User: The target is the bacterial mannose-specific PTS system EIIAB component.

Target sequence: MANIVLCRIDSRLIHGQVVTKWVGQSQANRIAVVSDELDADPFMKNIYLMAAPPNIKVDCYSNQSFAASWKENQLGDGNVLVLFPSLAAIQQAVQQGFDVTTIQVGGLGGGPNRKAVFQNITLDEKDVGILNDLKSRGIQVFFQTIPEDKPQSLDDILKKF

Starting nanobody, numbered sequentially: EVQLVESGGGLVQPGGSLRLSCAASGFILRIFTASWVRQAPGKGLEWIGEILPLGKTNYNPSLKSLVTISRDNSKNTLYLQMNSLRAEDTATYYCTAILDLILGGGGPIDYWGQGTTVTVSS

Backbone model:
């Protein structure tokens, strides 16, 4: 059973400068990237695999193959930093049996009908609904972009929406 | 030689639309995060938004302009569609490309175009 050392939501997935800090902070030796778009793109998948130093293993999953891997053997082994590109993606994984206790929201980019709530993190009404669903499941959610920042609680962030 | 060349600027009336292009050469644009940034006369730089390698777009949440960013990988070209233009959209528009996928590497690669000027005026 893998040790999930960080479960991070970041619309940029691997944002090299930021993810390098979190790999160091969490002592991860494996990054699991969960994205249907990446998994379906052999060229970009190879770029992501080449981007990591030899001591860090990068694995790419579709939403479906991630759920299957969790169901089979809970991602196998290692100290795993799991990356999802959106709240919708992590919600799907949780609905399919991903057993996670804590989720970090690290980056959600802006757009139409989205409100900035913390640094570079924006939310819309659908995101708030997902966050409330995750909270109702007993999952702790906090907001933090880089390790040097003070983490912000979900309750405090929702007051800003 | 690495180049980003913006085009499509010019004079447009308020309420009009304009599409800016940014042709990339000497590198593969799709592996970069490509962005649009603008500078109004006498003002600082304002980030408009970006398109990530996998196609996700992110926009400045404070920006009131009606914009859409897209990329054509086969033409190695970034686009900015601007609609319902206002005088406040008058600026020089730059495209940028940043490669920041490397874990533990020697920092990001950051390319800039020379800019194209948009004037929104009656």
């Amino acid at each position: 059973m893998a040790n999930i050392v960080l479960c991070r939501i970041d619309s940029r997935l691997i944002h090299g400068q930021v993810v390098t800090k979190w790999v160091g902070q969490s002592q991860a030796n494996r990054i699991a990237v969960v994205s249907d778009e990446l998994d379906a793109d052999p060229f970009m998948k190879n770029i992501y695999l080449m981007a990591a130093p030899p001591n860090i293993k990068v694995d790419c999953y579709s939403n479906q193959s991630f759920a299957a891997s969790w169901k089979e053997n809970q991602l196998g082994d290692g100290n795993v930093l799991v990356l999802f590109p959106s709240l919708a993606a992590i919600q799907q994984a949780v609905q399919q049996g991903f057993d996670v206790t804590t989720i970090q929201v690290g980056g959600l980019g802006g757009g139409p009908n989205r409100k900035a709530v913390f640094q570079n993190i924006t939310l819309d009404e659908k995101d708030v609904g997902i966050l409330n669903d995750l909270k109702s499941r007993g999952i702790q959610v906090f907001f933090q972009t880089i390790p040097e920042d003070k983490p912000q609680s979900l309750d405090d962030i929702l007051k800003k929406f | 030689e690495v180049q980003l060349v913006e085009s499509g600027g010019g004079l447009v009336q308020p309420g009009g639309s304009l599409r800016l292009s940014c042709a990339a050469s000497g590198f593969i644009l799709r592996i970069f995060t490509a962005s649009w940034v603008r500078q109004a006369p006498g003002k600082g730089l304002e980030w408009i938004g970006e398109i990530l390698p996998l196609g996700k777009t992110n926009y400045n949440p404070s920006l009131k302009s009606l914009v859409t960013i897209s990329r054509d990988n086969s033409k190695n070209t970034l686009y900015l569609q601007m609609n319902s233009l206002r005088a406040e959209d008058t600026a020089t528009y730059y495209c940028t490309a940043i490669l920041d996928l490397i874990l533990g590497g020697g920092g990001p690669i950051d390319y800039w175009g020379q800019g194209t000027t948009v004037t929104v005026s009656s």

Every structure and effect on binding here is computed, with nothing measured.

What do the binder swaps Y59R, L101R and L103W do?

Reply: The modelled interface deteriorates, so the starting design stays. R101 loses leucine's packing against target Y48, while W103 trades target I14 and V19 for other neighbours. Binder D100 also loses hydrogen bonds to target H15 and G16, suggesting a displaced CDR3 loop.

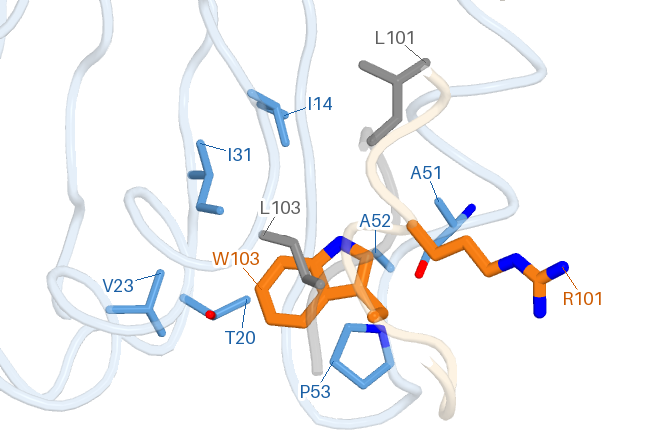
L103W and L101R near target I14, T20 and A51, with old side chains gray, new ones orange and target residues blue. Each close-up shows one of several predicted models, with close polar atoms joined by dashes; the text goes by what most predictions agree on, which may be fewer bonds.

User: What about T33E?

Reply: The modelled interface improves, making this the best design so far. Threonine at this CDR1 position has no steady partner, whereas glutamate forms a salt bridge with target R12. That arginine already pairs with binder E50 and apparently welcomes a second negative charge.

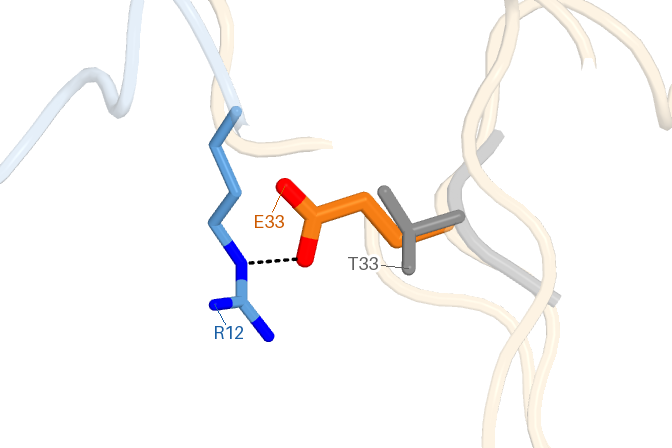
T33E beside target R12.

User: And D100Q, L101V and L103F?

Reply: This candidate's modelled interface deteriorates. Q100 lacks aspartate's hydrogen bonds to the target backbone at G16 and Q17, the shorter V101 loses target I14 and Y48, and F103 loses the backbone bond to target A51. Any of these could contribute.

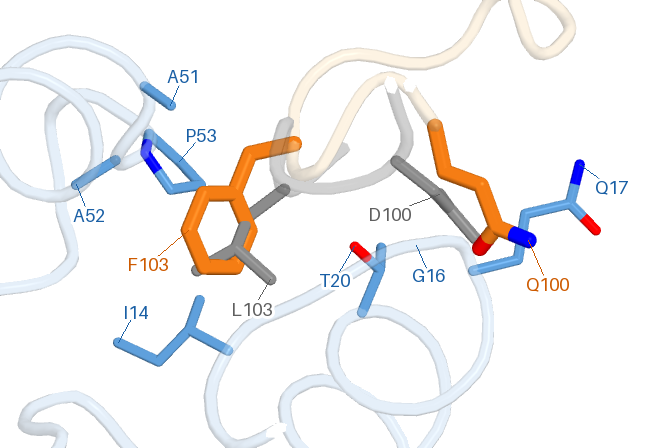
L103F and D100Q near target G16, Q17 and A51.

User: How do E33T, L101I and I102V fare?

Reply: Together they make the modelled interface deteriorate. T33 gives up the helpful salt bridge to target R12, a likely cause. I101 exchanges target I14 for I47, and the smaller V102 only grazes target A51.

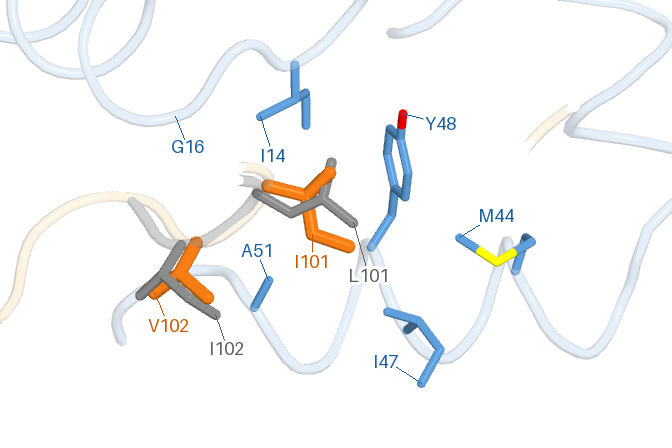
L101I and I102V near target I47, Y48 and A51.

User: What happens with N58H, L101I and G107E?

Reply: The modelled interface improves, and all three swaps carry forward. In CDR2, H58 keeps asparagine's contact with target G109 and adds packing and a hydrogen bond to target S11, plausibly suiting its polar ring. I101 rests against target I47 and Y48, while position 107 still just brushes target Q17. No swap earns sole credit.

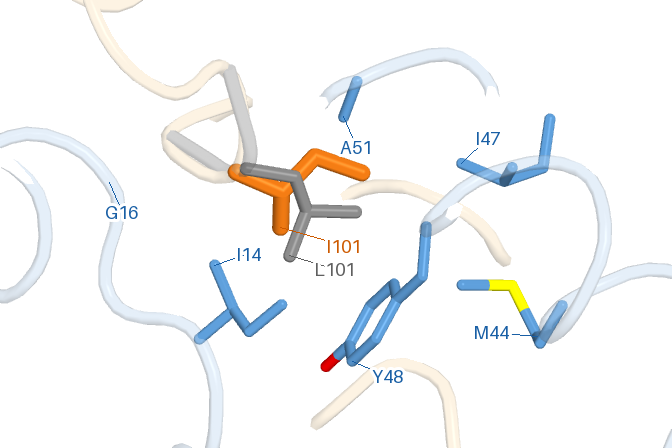
L101I near target I14, I47 and Y48.

User: What of T57Y, Y59L and L103W?

Reply: Here the modelled interface deteriorates. Y57 gains no contact, and L59 keeps the backbone bond to target G110 but loses G111. W103 reaches more hydrophobic residues, yet CDR3 hydrogen bonds to target Q17, T20 and A51 disappear, perhaps because the ring is too bulky.

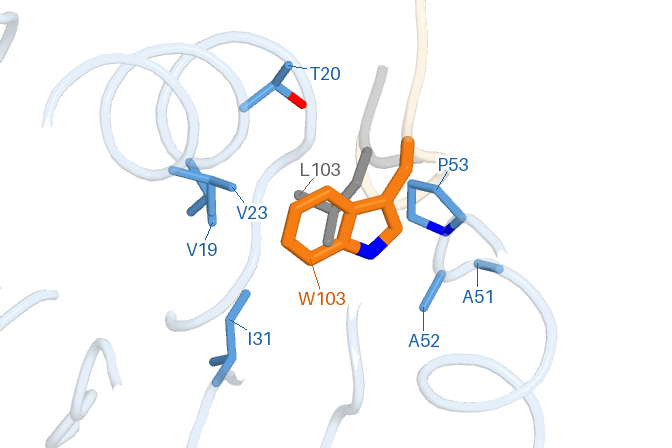
L103W among target V19, V23, I31 and P53.

User: And L52G, H58N and I101L?

Reply: The modelled interface deteriorates sharply. G52 has no side chain to lay against target R12, and binder E33's salt bridge to it also goes, so leucine may help position that arginine. N58 loses target S11, and L101 loses target I47 and Y48.

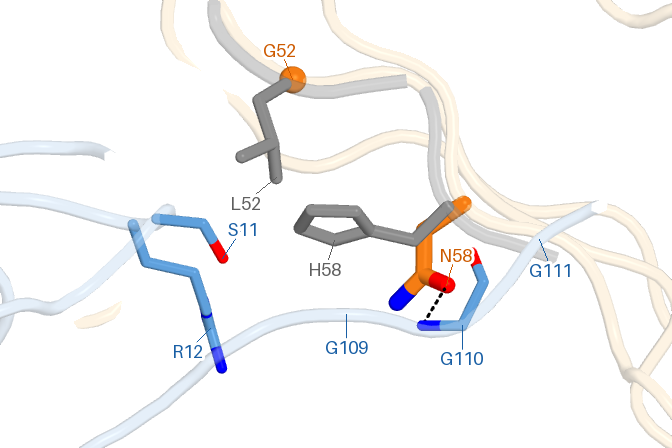
H58N and L52G near target S11, R12 and G109.

User: Suppose H58N and I101L come with I102V.

Reply: The modelled interface deteriorates. N58 gives up target S11, L101 keeps target Y48 but not I47, and V102 only skims target A51. CDR3 also sheds hydrogen bonds to target H15 and A51, so the cost may be shared.

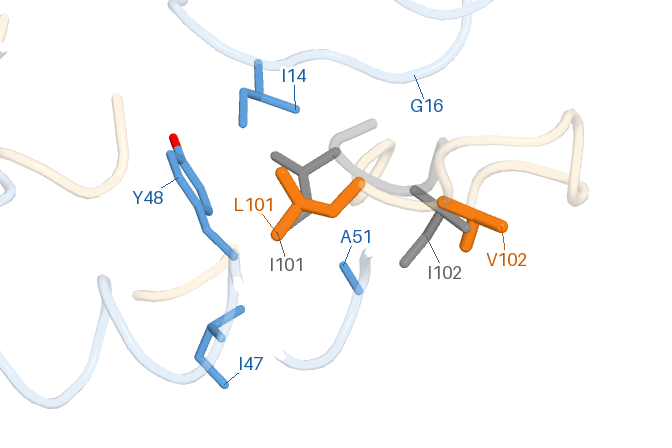
I101L and I102V near target I47, Y48 and A51.

User: What does D100R do alone?

Reply: It makes the modelled interface deteriorate. Arginine keeps the backbone bond to target G16 but loses aspartate's hydrogen bonds to target H15 and Q17. This spot, where a target helix begins, seems to prefer a short acceptor to a long, positive side chain.

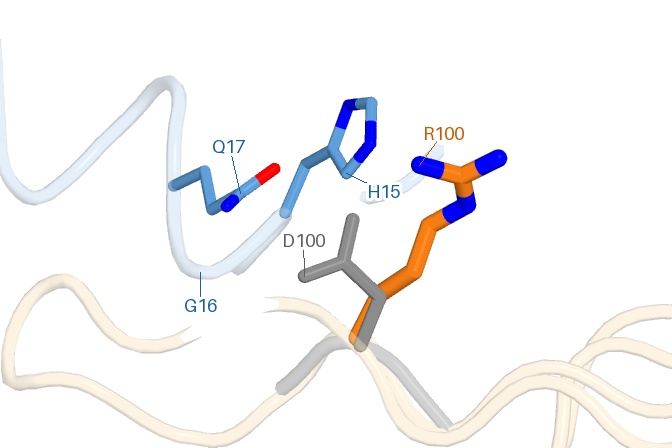
D100R beside target H15, G16 and Q17.

User: How about E50D, T57N and L103I?

Reply: The modelled interface improves, and this candidate becomes the best design so far. D50 preserves the salt bridge to target R12, and position 57 stays peripheral. I103 retains leucine's contacts and adds target P53, while binder D100 regains packing against target Q17. Isoleucine's branching may fit better, though its effect is not isolated.

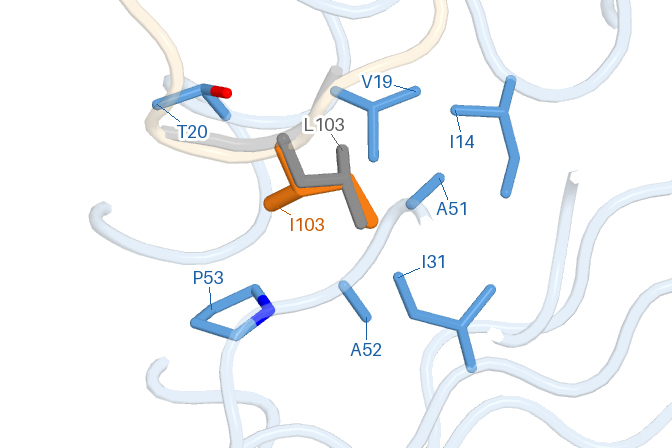
L103I among target I14, V19, A52 and P53.

User: And D50E, H58N and E107G?

Reply: With these, the modelled interface deteriorates. Either acid at position 50 pairs with target R12, and G107 gives up only a glancing contact. The clearest loss is histidine's hold on target S11 and R12.

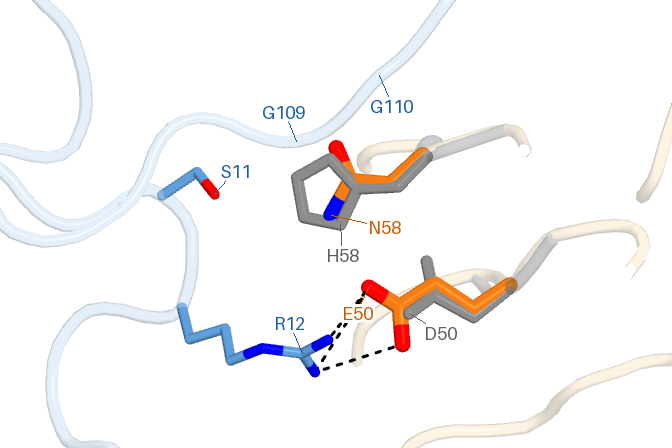
H58N and D50E near target S11, R12 and G109.

User: What follows from R30F, Y59F and I101L?

Reply: The modelled interface deteriorates greatly. The binder cannot be placed reliably, so no new contacts explain the result. R30F removes the charge that pairs with target D41, one possible cause.

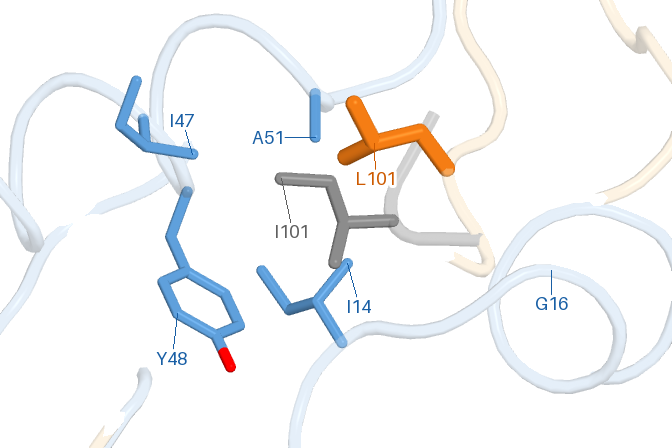
I101L near target I47, Y48 and A51.

User: What about H58N, I101L and E107G?

Reply: Reverting this trio makes the modelled interface deteriorate. N58 loses target S11 and R12, L101 moves from target A51 to Y48, and position 107 stays marginal. This again suggests that H58 matters, without isolating it.

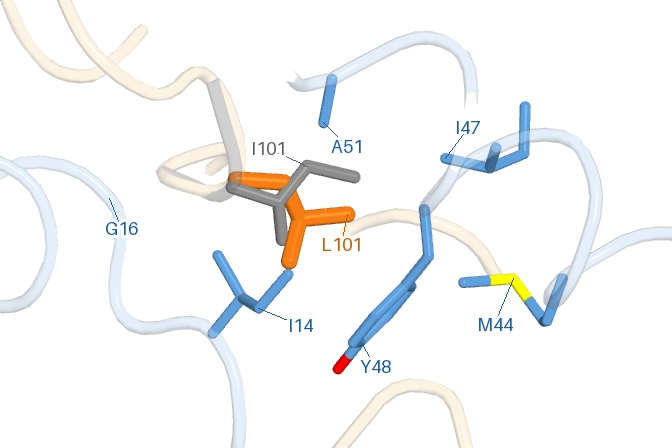
I101L beside target Y48 and A51.

User: How do L52D, G106Y and P108T fare?

Reply: The modelled interface deteriorates markedly. D52 loses leucine's packing against target R12, and may crowd negative charge near binder E33 and D50. Y106 gains a backbone hydrogen bond to target Q17, and T108 keeps proline's contact there, but these evidently do not compensate.

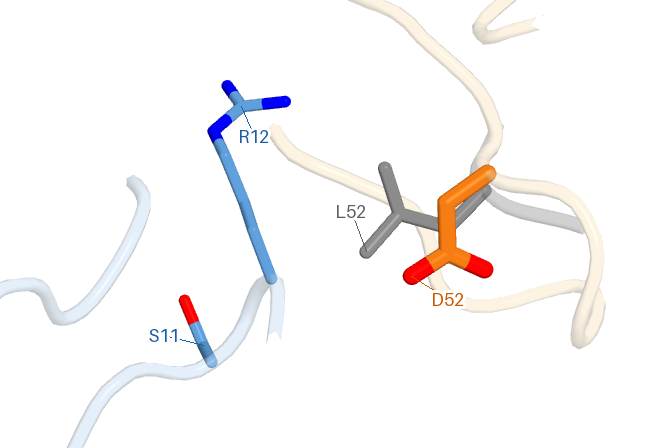
L52D beside target S11 and R12.

User: And D100L by itself?

Reply: The modelled interface deteriorates steeply. Leucine rests against target H15, but the hydrogen bonds to target H15, G16 and Q17 all vanish. Binder I103 also loses contacts with target V19, A51 and A52, suggesting that aspartate anchors the surrounding loop.

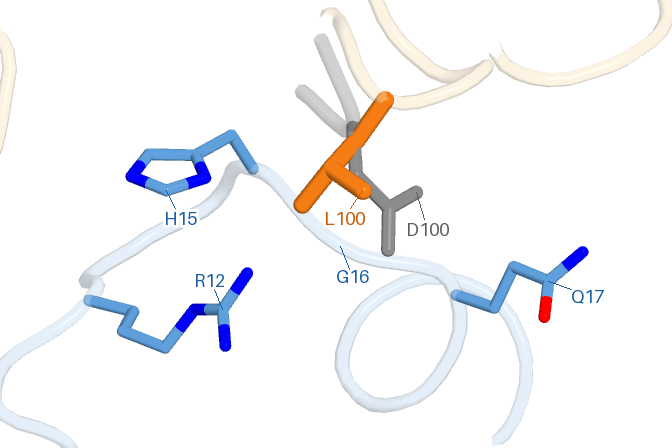
D100L beside target H15, G16 and Q17.

User: What do E33W, P53G and I103G do?

Reply: This candidate's modelled interface deteriorates severely. No dependable pose emerges, so the cause is uncertain. The swaps remove an acid paired with target R12, a proline against target M44, and the side chain filling the patch around target I14 and V19.

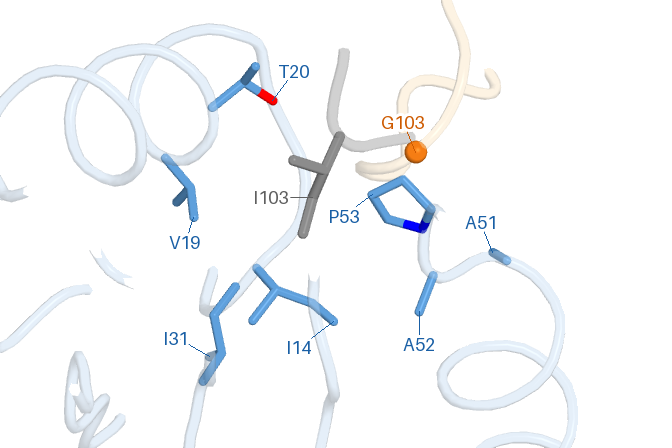
I103G among target I14, V19, A52 and P53.

User: And E107P?

Reply: The modelled interface holds about steady, and E107 stays. Both side chains merely brush target Q17, which may explain the tolerance.

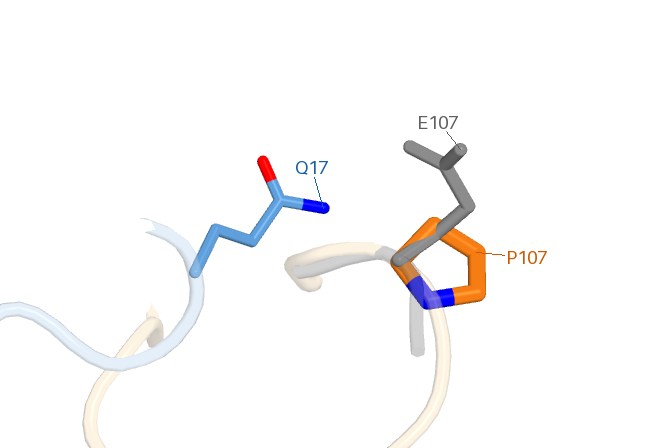
E107P beside target Q17.

User: Which design is best overall, and what does this target want?

Reply: The best carries T33E, E50D, T57N, N58H, L101I, L103I and G107E, and its modelled interface improves greatly over the start.

Final sequence: EVQLVESGGGLVQPGGSLRLSCAASGFILRIFEASWVRQAPGKGLEWIGDILPLGKNHYNPSLKSLVTISRDNSKNTLYLQMNSLRAEDTATYYCTAILDIIIGGGEPIDYWGQGTTVTVSS

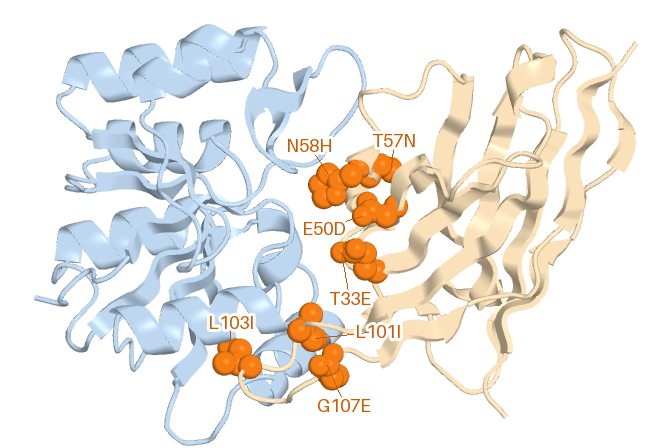
The whole final complex, with the target pale blue, the binder pale orange and side chains that differ from the start as orange spheres.

The predictions favor acids at binder positions 33 and 50 around target R12, with binder L52 packed alongside, and aspartate at binder position 100 to hydrogen-bond with target H15 through Q17. Single swaps directly support E33 and D100.

Grouped swaps suggest histidine at binder position 58 for target S11, and a medium, branched hydrophobe at 103 for target I14, V19, A52 and P53. Binder I101 and I102 cover target A51, binder R30 pairs with target D41, and binder Y59 bonds backbone to backbone with target G110 and G111. The binder's nonpolar I31, P53 and L54 surround target M44.

The predictions disfavor arginine or leucine at binder position 100 and, less certainly, aromatics or glycine at 103 and glycine or aspartate at 52.